User: Which surface does this nanobody cover on its target, a histidine phosphatase family protein from Rhodobacterales?

Target: MPQITLIRHGQANSSATDEGGYDKLSDLGRQQIRWLGAHMRANSEEFARVYAGSLTRHQQSAQEWGAQEIVTDPRLNEVRYFELSALMHEQYGIPIPRGHEAFIDHLPLTFSAWQEGKIEGAPESFHDFQSRVSDVLDDIAATGEAAIVFTSGGFIGMATRVAMGLEMGPFTRAILPILNASVHKFASHPAGLALTQFNAVPHLEHPERMHAQTNF

Starting nanobody: QVQLQESGGGLVQAGGSLRLSCTTSGFTSDLRLVSWFRQAPGEEREFVGAIIVPIDLTDYADSVKGRFTISRDNAKNTFYLQMNSLKTEDTAVYYCAAAQKAGFRYKKESAYDYWGQGTQVTVSS

The predicted pose of the binder on its target:
Amino acid sequence: MPQITLIRHGQANSSATDEGGYDKLSDLGRQQIRWLGAHMRANSEEFARVYAGSLTRHQQSAQEWGAQEIVTDPRLNEVRYFELSALMHEQYGIPIPRGHEAFIDHLPLTFSAWQEGKIEGAPESFHDFQSRVSDVLDDIAATGEAAIVFTSGGFIGMATRVAMGLEMGPFTRAILPILNASVHKFASHPAGLALTQFNAVPHLEHPERMHAQTNF
Amino acid sequence: QVQLQESGGGLVQAGGSLRLSCTTSGFTSDLRLVSWFRQAPGEEREFVGAIIVPIDLTDYADSVKGRFTISRDNAKNTFYLQMNSLKTEDTAVYYCAAAQKAGFRYKKESAYDYWGQGTQVTVSS
Repeated sequence: MPQITLIRHGQANSSATDEGGYDKLSDLGRQQIRWLGAHMRANSEEFARVYAGSLTRHQQSAQEWGAQEIVTDPRLNEVRYFELSALMHEQYGIPIPRGHEAFIDHLPLTFSAWQEGKIEGAPESFHDFQSRVSDVLDDIAATGEAAIVFTSGGFIGMATRVAMGLEMGPFTRAILPILNASVHKFASHPAGLALTQFNAVPHLEHPERMHAQTNF
Repeated sequence: QVQLQESGGGLVQAGGSLRLSCTTSGFTSDLRLVSWFRQAPGEEREFVGAIIVPIDLTDYADSVKGRFTISRDNAKNTFYLQMNSLKTEDTAVYYCAAAQKAGFRYKKESAYDYWGQGTQVTVSS
């Protein structure tokens, strides 16, 4: 059965206050991905196809990993969380999250409201988000080839939800700890996708690289 | 001075309906989570349903889904539990509980800082 390897992009510009300013790799983010590429080559991991979302941080991650050719698919893009947060604030007075503790509560609240259709004007529905994640993974699996995919934490969390039937609570808790440049592996079975590795950073487990284990 | 006061309990025939009220007072900041629990004689208190405010996201125990509905009236600082198609198994003391921070452990009693004293609902055959 073909294996699909999902990579969360390297660390982005975490000081940015909007999506446009956020959407590029930091120097550390580029290094995280270069270390991943070196680690995979040292272990003789090979992929027939490289996919990436159309976001700058996805394309840059695939490039820094060493991709020769990239199949770009916007269905691999992250949730537009900045927009969802703004709508939640406008419609319900929910504060824009500041800091890790606020985000822990904000994510499941926002996704629950989104799932129930309570965010008017959302750029896509929660159902459409789930569908595009399922559909692109099915298309990749249908090639029958091993694939590596550069994407984001929200996409990976939804892939995990689809594979494991996660309810909203576990789904959002799966997203929260996902590290930059982390490895997630899925095997395609007749019964659906099987999660075989989640949130692994073997390329960052050296003592001198512990500082590079970032999730923002 | 903080109070949750349940009302609206009573005797009702199976298949009937009843609406419980939970009036809130004395709070200095907004409630974010309100739920109903119930306890039948000789049993542990169990989750019935919850509402996360101000969005009004609701969830219910499987045993009451489709029959019970939580709503609220902000002008009256009151939360409601509408109970339809009542069964004898719904006989219990019903408690209102509240918290000022929303969380996804709302089925757990430990999520709630404030509790009412309960109101009896008796469903006769």

Reply: It covers a mostly helical patch with hydrophobic and charged parts. Numbered sequentially along each chain, the binder's CDR2 sets I52 against target L109, P54 against Y92, I55 among Y92, L109, A113 and K118, and L57 along S112, A113, E116 and K118. I55 also makes a backbone hydrogen bond to K118. In CDR3, K101 forms a salt bridge with target D105, and F104 rests on target P108. Every structure, gain and loss here is a computational estimate, not a measurement.

User: Call the best design so far the parent. Is the binder mutant I52Q+I55W+L57I an upgrade or a downgrade?

Reply: A large predicted downgrade. Three residues that fit against the target change together, and no reliable pose emerges. Polar glutamine or bulky tryptophan may suit the patch poorly, but their effects cannot be separated.

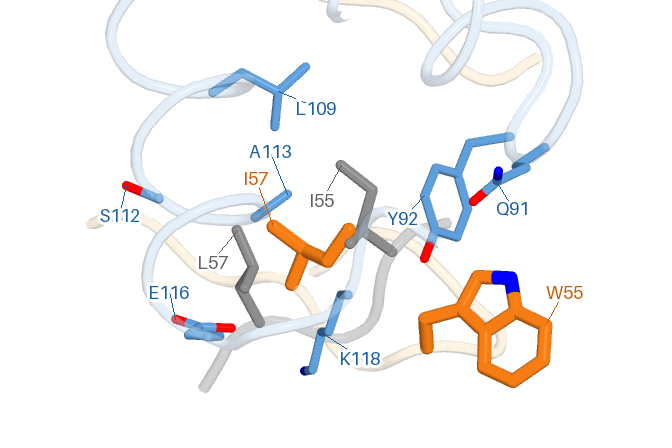
I55W and L57I near target Y92, L109 and K118, with old side chains gray, new ones orange and target residues blue. These views use one predicted model apiece and draw its polar contacts as dashes; the text goes by what most predictions agree on, which may be fewer bonds.

User: Is I52Y+I55F+D56A likely to harm binding?

Reply: Yes, it is predicted to be very harmful. Binder D56 only grazes target K118, while both isoleucines lie against L109, where rings might crowd. The mutant's placement is too uncertain to confirm that.

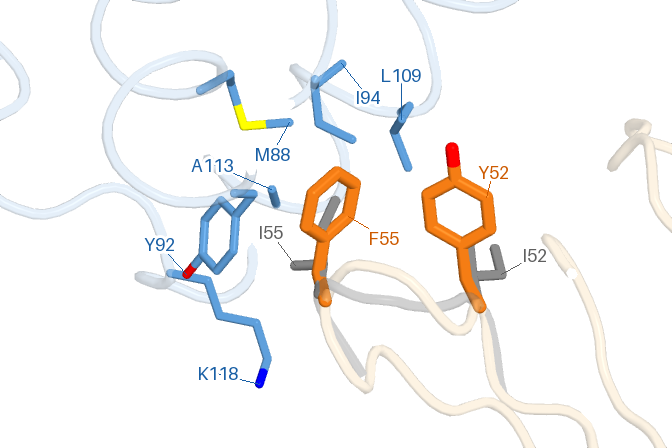
I52Y and I55F laid onto the parent's pose, near target Y92, L109 and K118.

User: Does F104S represent an improvement?

Reply: No, a predicted regression. Small, polar serine probably cannot replace the ring's hydrophobic contact with target P108, though the mutant has no dependable pose.

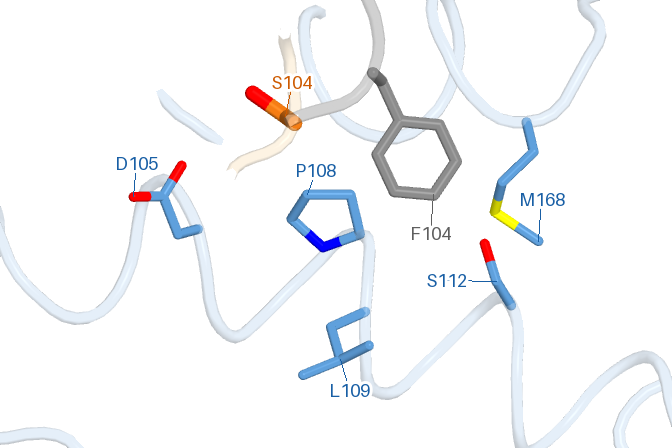
F104S near target D105, P108 and L109.

User: Is P54K+G103S+F104A a stronger binder?

Reply: Yes, it is predicted to be much stronger, and it becomes the parent. The pose shifts. Binder K54 keeps proline's contact with target Y92, S103 brushes I94 and P95 where glycine had no steady partner, and A104 sits against D105 and H106 instead of P108. Binder I55 leaves target L109, but Y106 now covers it, and D56 gains a backbone hydrogen bond to target K118. The benefit may come from this overall reseating; no single substitution can take the credit.

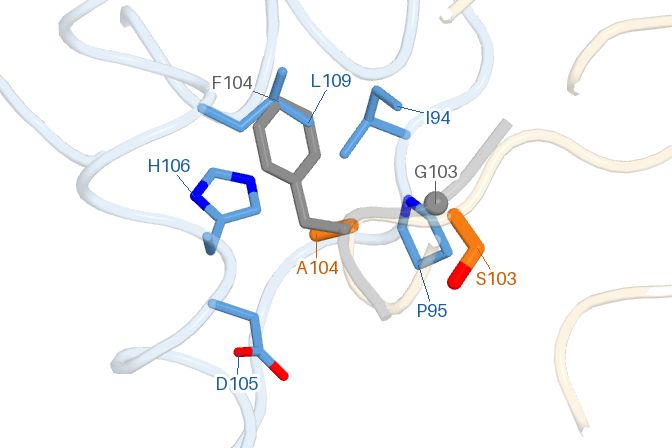
G103S and F104A near target I94, P95, D105 and H106, with the old binder laid onto the new pose.

User: Is R105L a favourable change?

Reply: No, it is computed to be strongly unfavourable. Binder R105 only skims target D105, and the leucine mutant cannot be placed reliably. So slight a contact does not explain the loss.

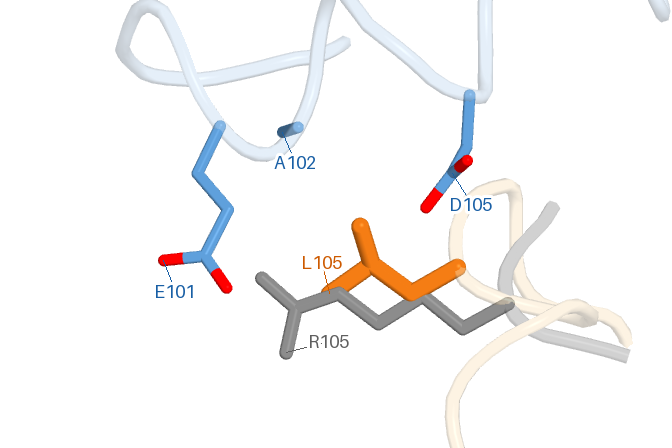
R105L near target E101, A102 and D105.

User: Is K54W an upgrade or a downgrade?

Reply: A large downgrade in the predictions. Tryptophan keeps lysine's contact with target Y92, adds a hydrogen bond to its backbone and reaches I94. However, binder I55 stops packing against target K118, so the ring may gain local contacts at the expense of the loop's fit.

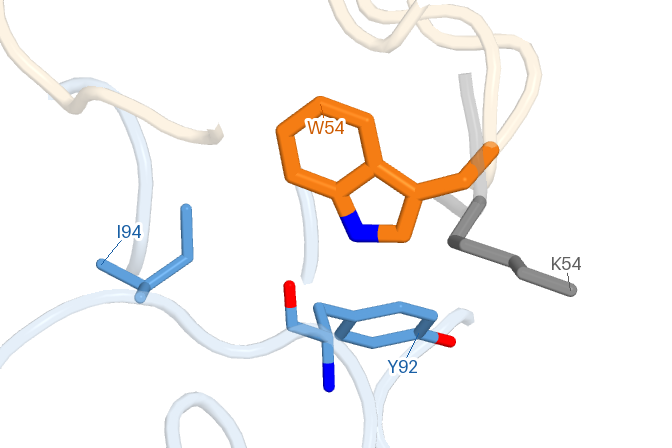
K54W beside target Y92 and I94.

User: Is I55L+S103T+A104G likely to be harmful?

Reply: Yes, severe harm is predicted. In the parent, I55 meets target Y92, I94 and K118, S103 brushes I94 and P95, and A104 meets D105 and H106. Leucine moves a branch, threonine adds one and glycine removes a methyl group. Without a trustworthy pose, the cause stays open.

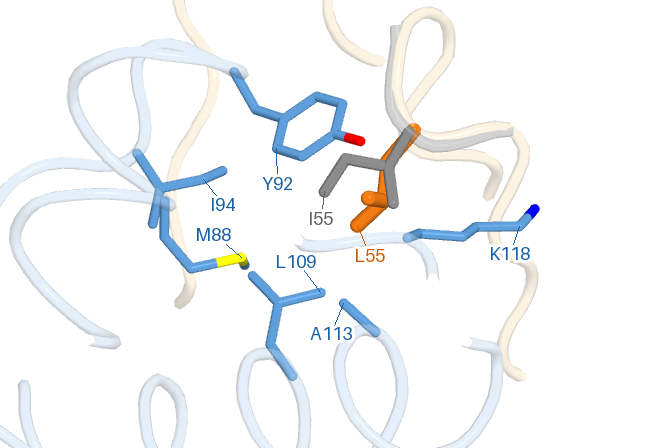
I55L among target Y92, I94 and K118.

User: Does L57Y improve binding?

Reply: No, modelled binding regresses. Leucine lies along target S112, A113 and K118, whereas tyrosine meets L109 and S112. Binder I52 gains target I94, but I55 loses its packing against target K118, and binder Y106 leaves L109. The larger ring seems to disturb its neighbours.

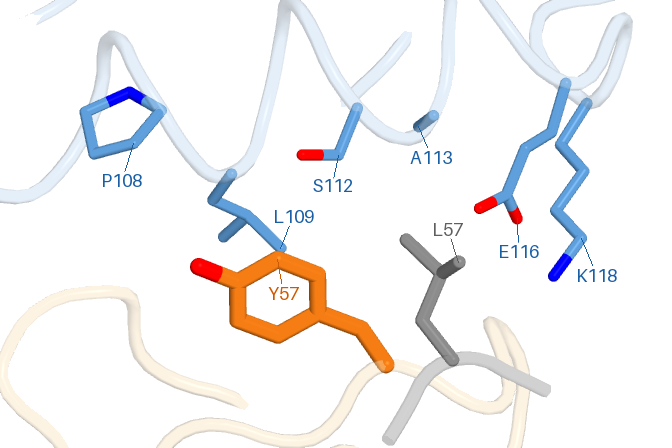
L57Y near target L109, S112, A113 and K118.

User: Is I52L+L57F+Y106W a stronger binder?

Reply: No, it is predicted to be far weaker. Binder L52 and W106 retain the contacts with target L109, but F57 has no lasting partner. Target K118 also loses I55's packing and D56's backbone hydrogen bond, suggesting that CDR2 loosens there.

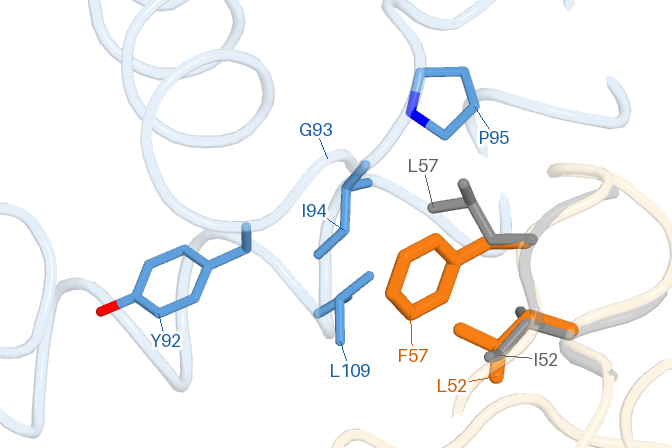
I52L and L57F with target Y92, I94 and L109, the old binder laid onto the new pose.

User: Is I52L+I55V+S103R favourable?

Reply: No, the prediction is strongly unfavourable. It reshapes side chains that meet target L109, Y92 and K118, and puts a long, charged arginine where serine skims I94 and P95. No convincing pose shows which matters.

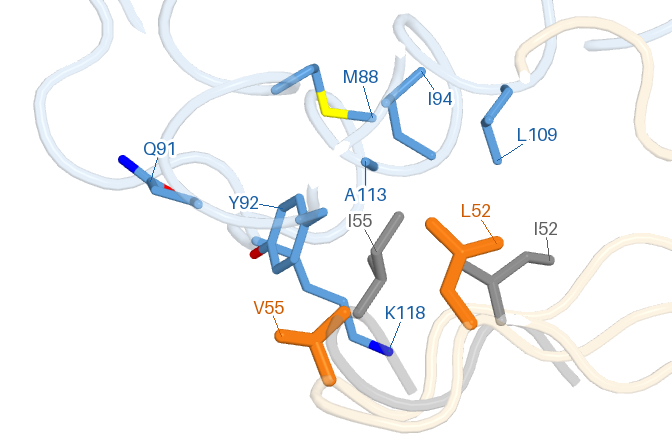
I52L and I55V near target Y92, L109 and K118.

User: Is K54A+A102V+A104K an upgrade or a downgrade?

Reply: A large computed downgrade, with the pose unresolved. Shortening binder K54 may sacrifice contact with target Y92, while enlarging the two alanines may crowd target G93, D105 and H106.

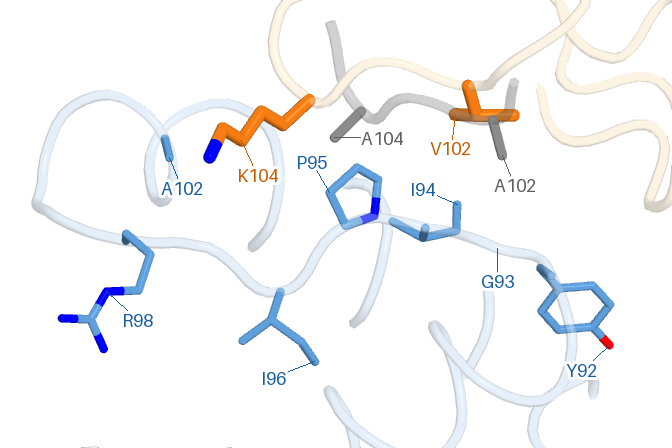
A102V and A104K near target G93, I94 and P95.

User: Is R32D+I55M+A104K likely to harm binding?

Reply: Yes, a large loss is expected. It reverses a CDR1 charge at the fringe of target Y92, puts flexible methionine where isoleucine bridges Y92 and K118, and lengthens the alanine beside D105. Lysine near aspartate sounds attractive, but no reliable pose supports a salt bridge.

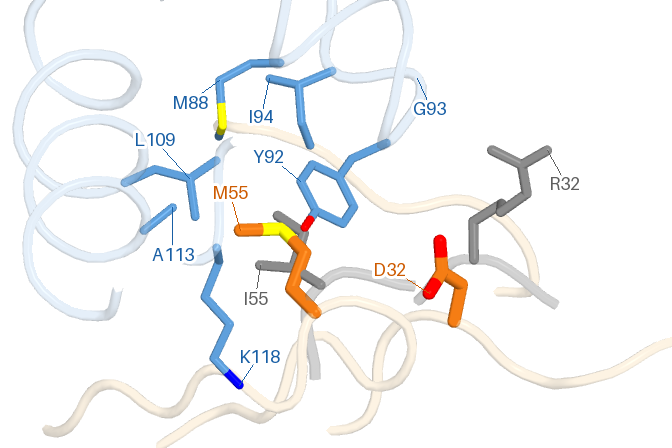
R32D and I55M near target Y92, I94 and K118.

User: Does K54F represent an improvement?

Reply: No, a large predicted regression. Phenylalanine keeps target Y92 and adds I94, but binder I55 and D56 both lose their backbone hydrogen bonds to target K118. As with tryptophan, a ring here appears to unsettle the adjoining residues.

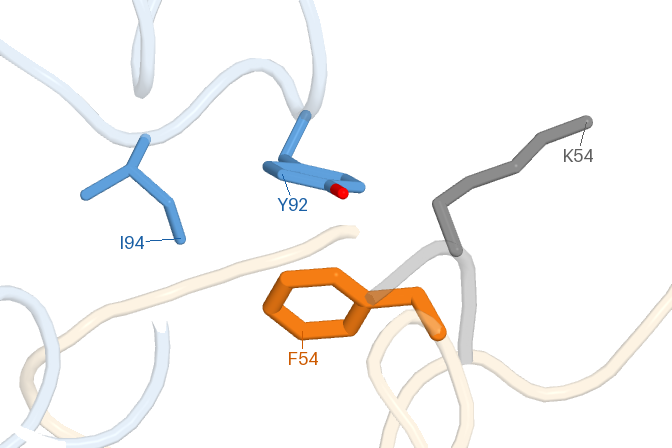
K54F beside target Y92 and I94.

User: Is R105A a stronger binder?

Reply: Yes, it is predicted to be stronger, and it becomes the parent. Alanine, like arginine, hardly meets target D105, but binder K108 now forms a salt bridge with that aspartate. A small side chain may make room for this pairing. Removing the charge alone seems insufficient, since leucine fares so poorly.

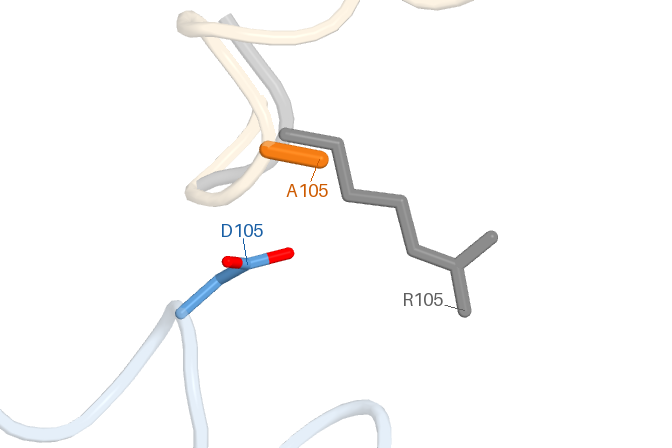
R105A beside target D105.

User: Is R32K+I55V+L57F a favourable change?

Reply: No, it is modelled as very unfavourable. Binder K32 loses arginine's faint contact with target Y92. V55 keeps Y92 and the backbone hydrogen bond to K118, but no longer packs against that lysine. F57 trades target A113, E116 and K118 for L109, keeping S112. Binder I52 gains target I94 and binder Y106 leaves L109, echoing L57Y, though the ring's effect is not isolated here.

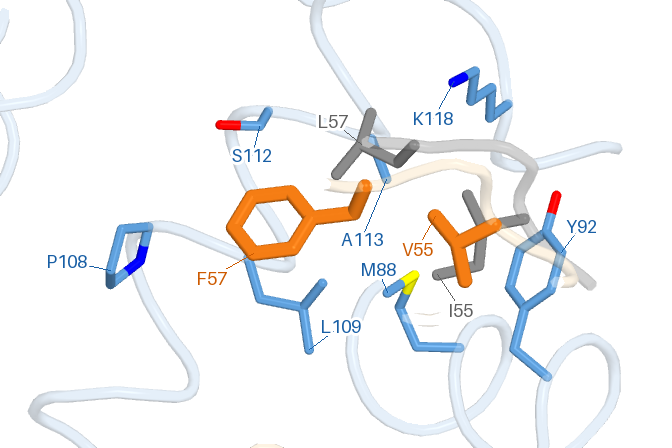
I55V and L57F near target Y92, L109, S112 and K118.

User: Is A102V an upgrade or a downgrade?

Reply: A large predicted downgrade. Binder A102 lies against target G93, which has no side chain, so valine's extra methyl groups may collide with backbone. That is an inference, as the mutant's pose is uncertain.

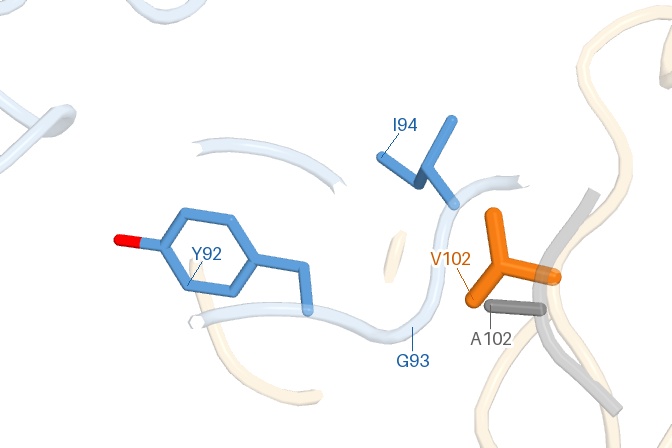
A102V near target Y92, G93 and I94.

User: Which design is best overall, and what does this target want?

Reply: The best carries P54K+G103S+F104A+R105A and is predicted to bind far better than the start, with a confidently modelled interface.

Its sequence: QVQLQESGGGLVQAGGSLRLSCTTSGFTSDLRLVSWFRQAPGEEREFVGAIIVKIDLTDYADSVKGRFTISRDNAKNTFYLQMNSLKTEDTAVYYCAAAQKASAAYKKESAYDYWGQGTQVTVSS

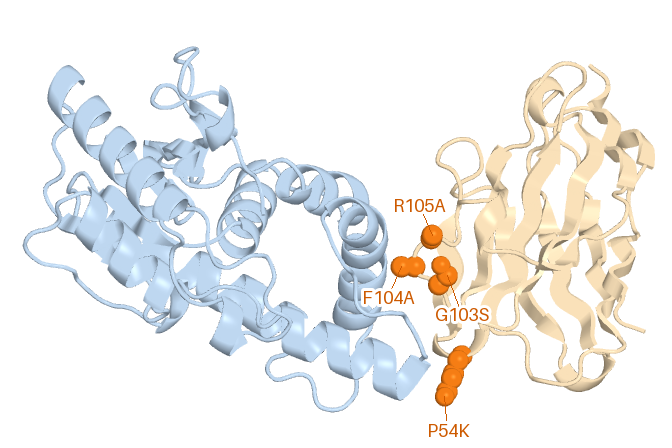
The whole final complex, with the target pale blue, the binder pale orange and side chains that differ from the start as orange spheres.

The predictions favour a CDR2 that spans target Y92 and K118. Binder K54 lies against Y92 and hydrogen-bonds to the backbone of target Q91, I55 touches both Y92 and K118, and I55 and D56 make backbone hydrogen bonds to K118. Aliphatic L57 follows target S112, A113, E116 and K118, while binder I52 and Y106 give target L109 hydrophobic cover. Isoleucine is the best-supported choice at 52 and 55, although its replacements appear only in combinations.

In CDR3, they favour small side chains: alanine at 102 against target G93, at 104 against target D105 and H106, and at 105, with binder K108 supplying the positive charge for D105. They disfavour aromatic rings at 54 and 57, valine at 102 and leucine at 105, along with extra contacts that come at the cost of the hold on target K118.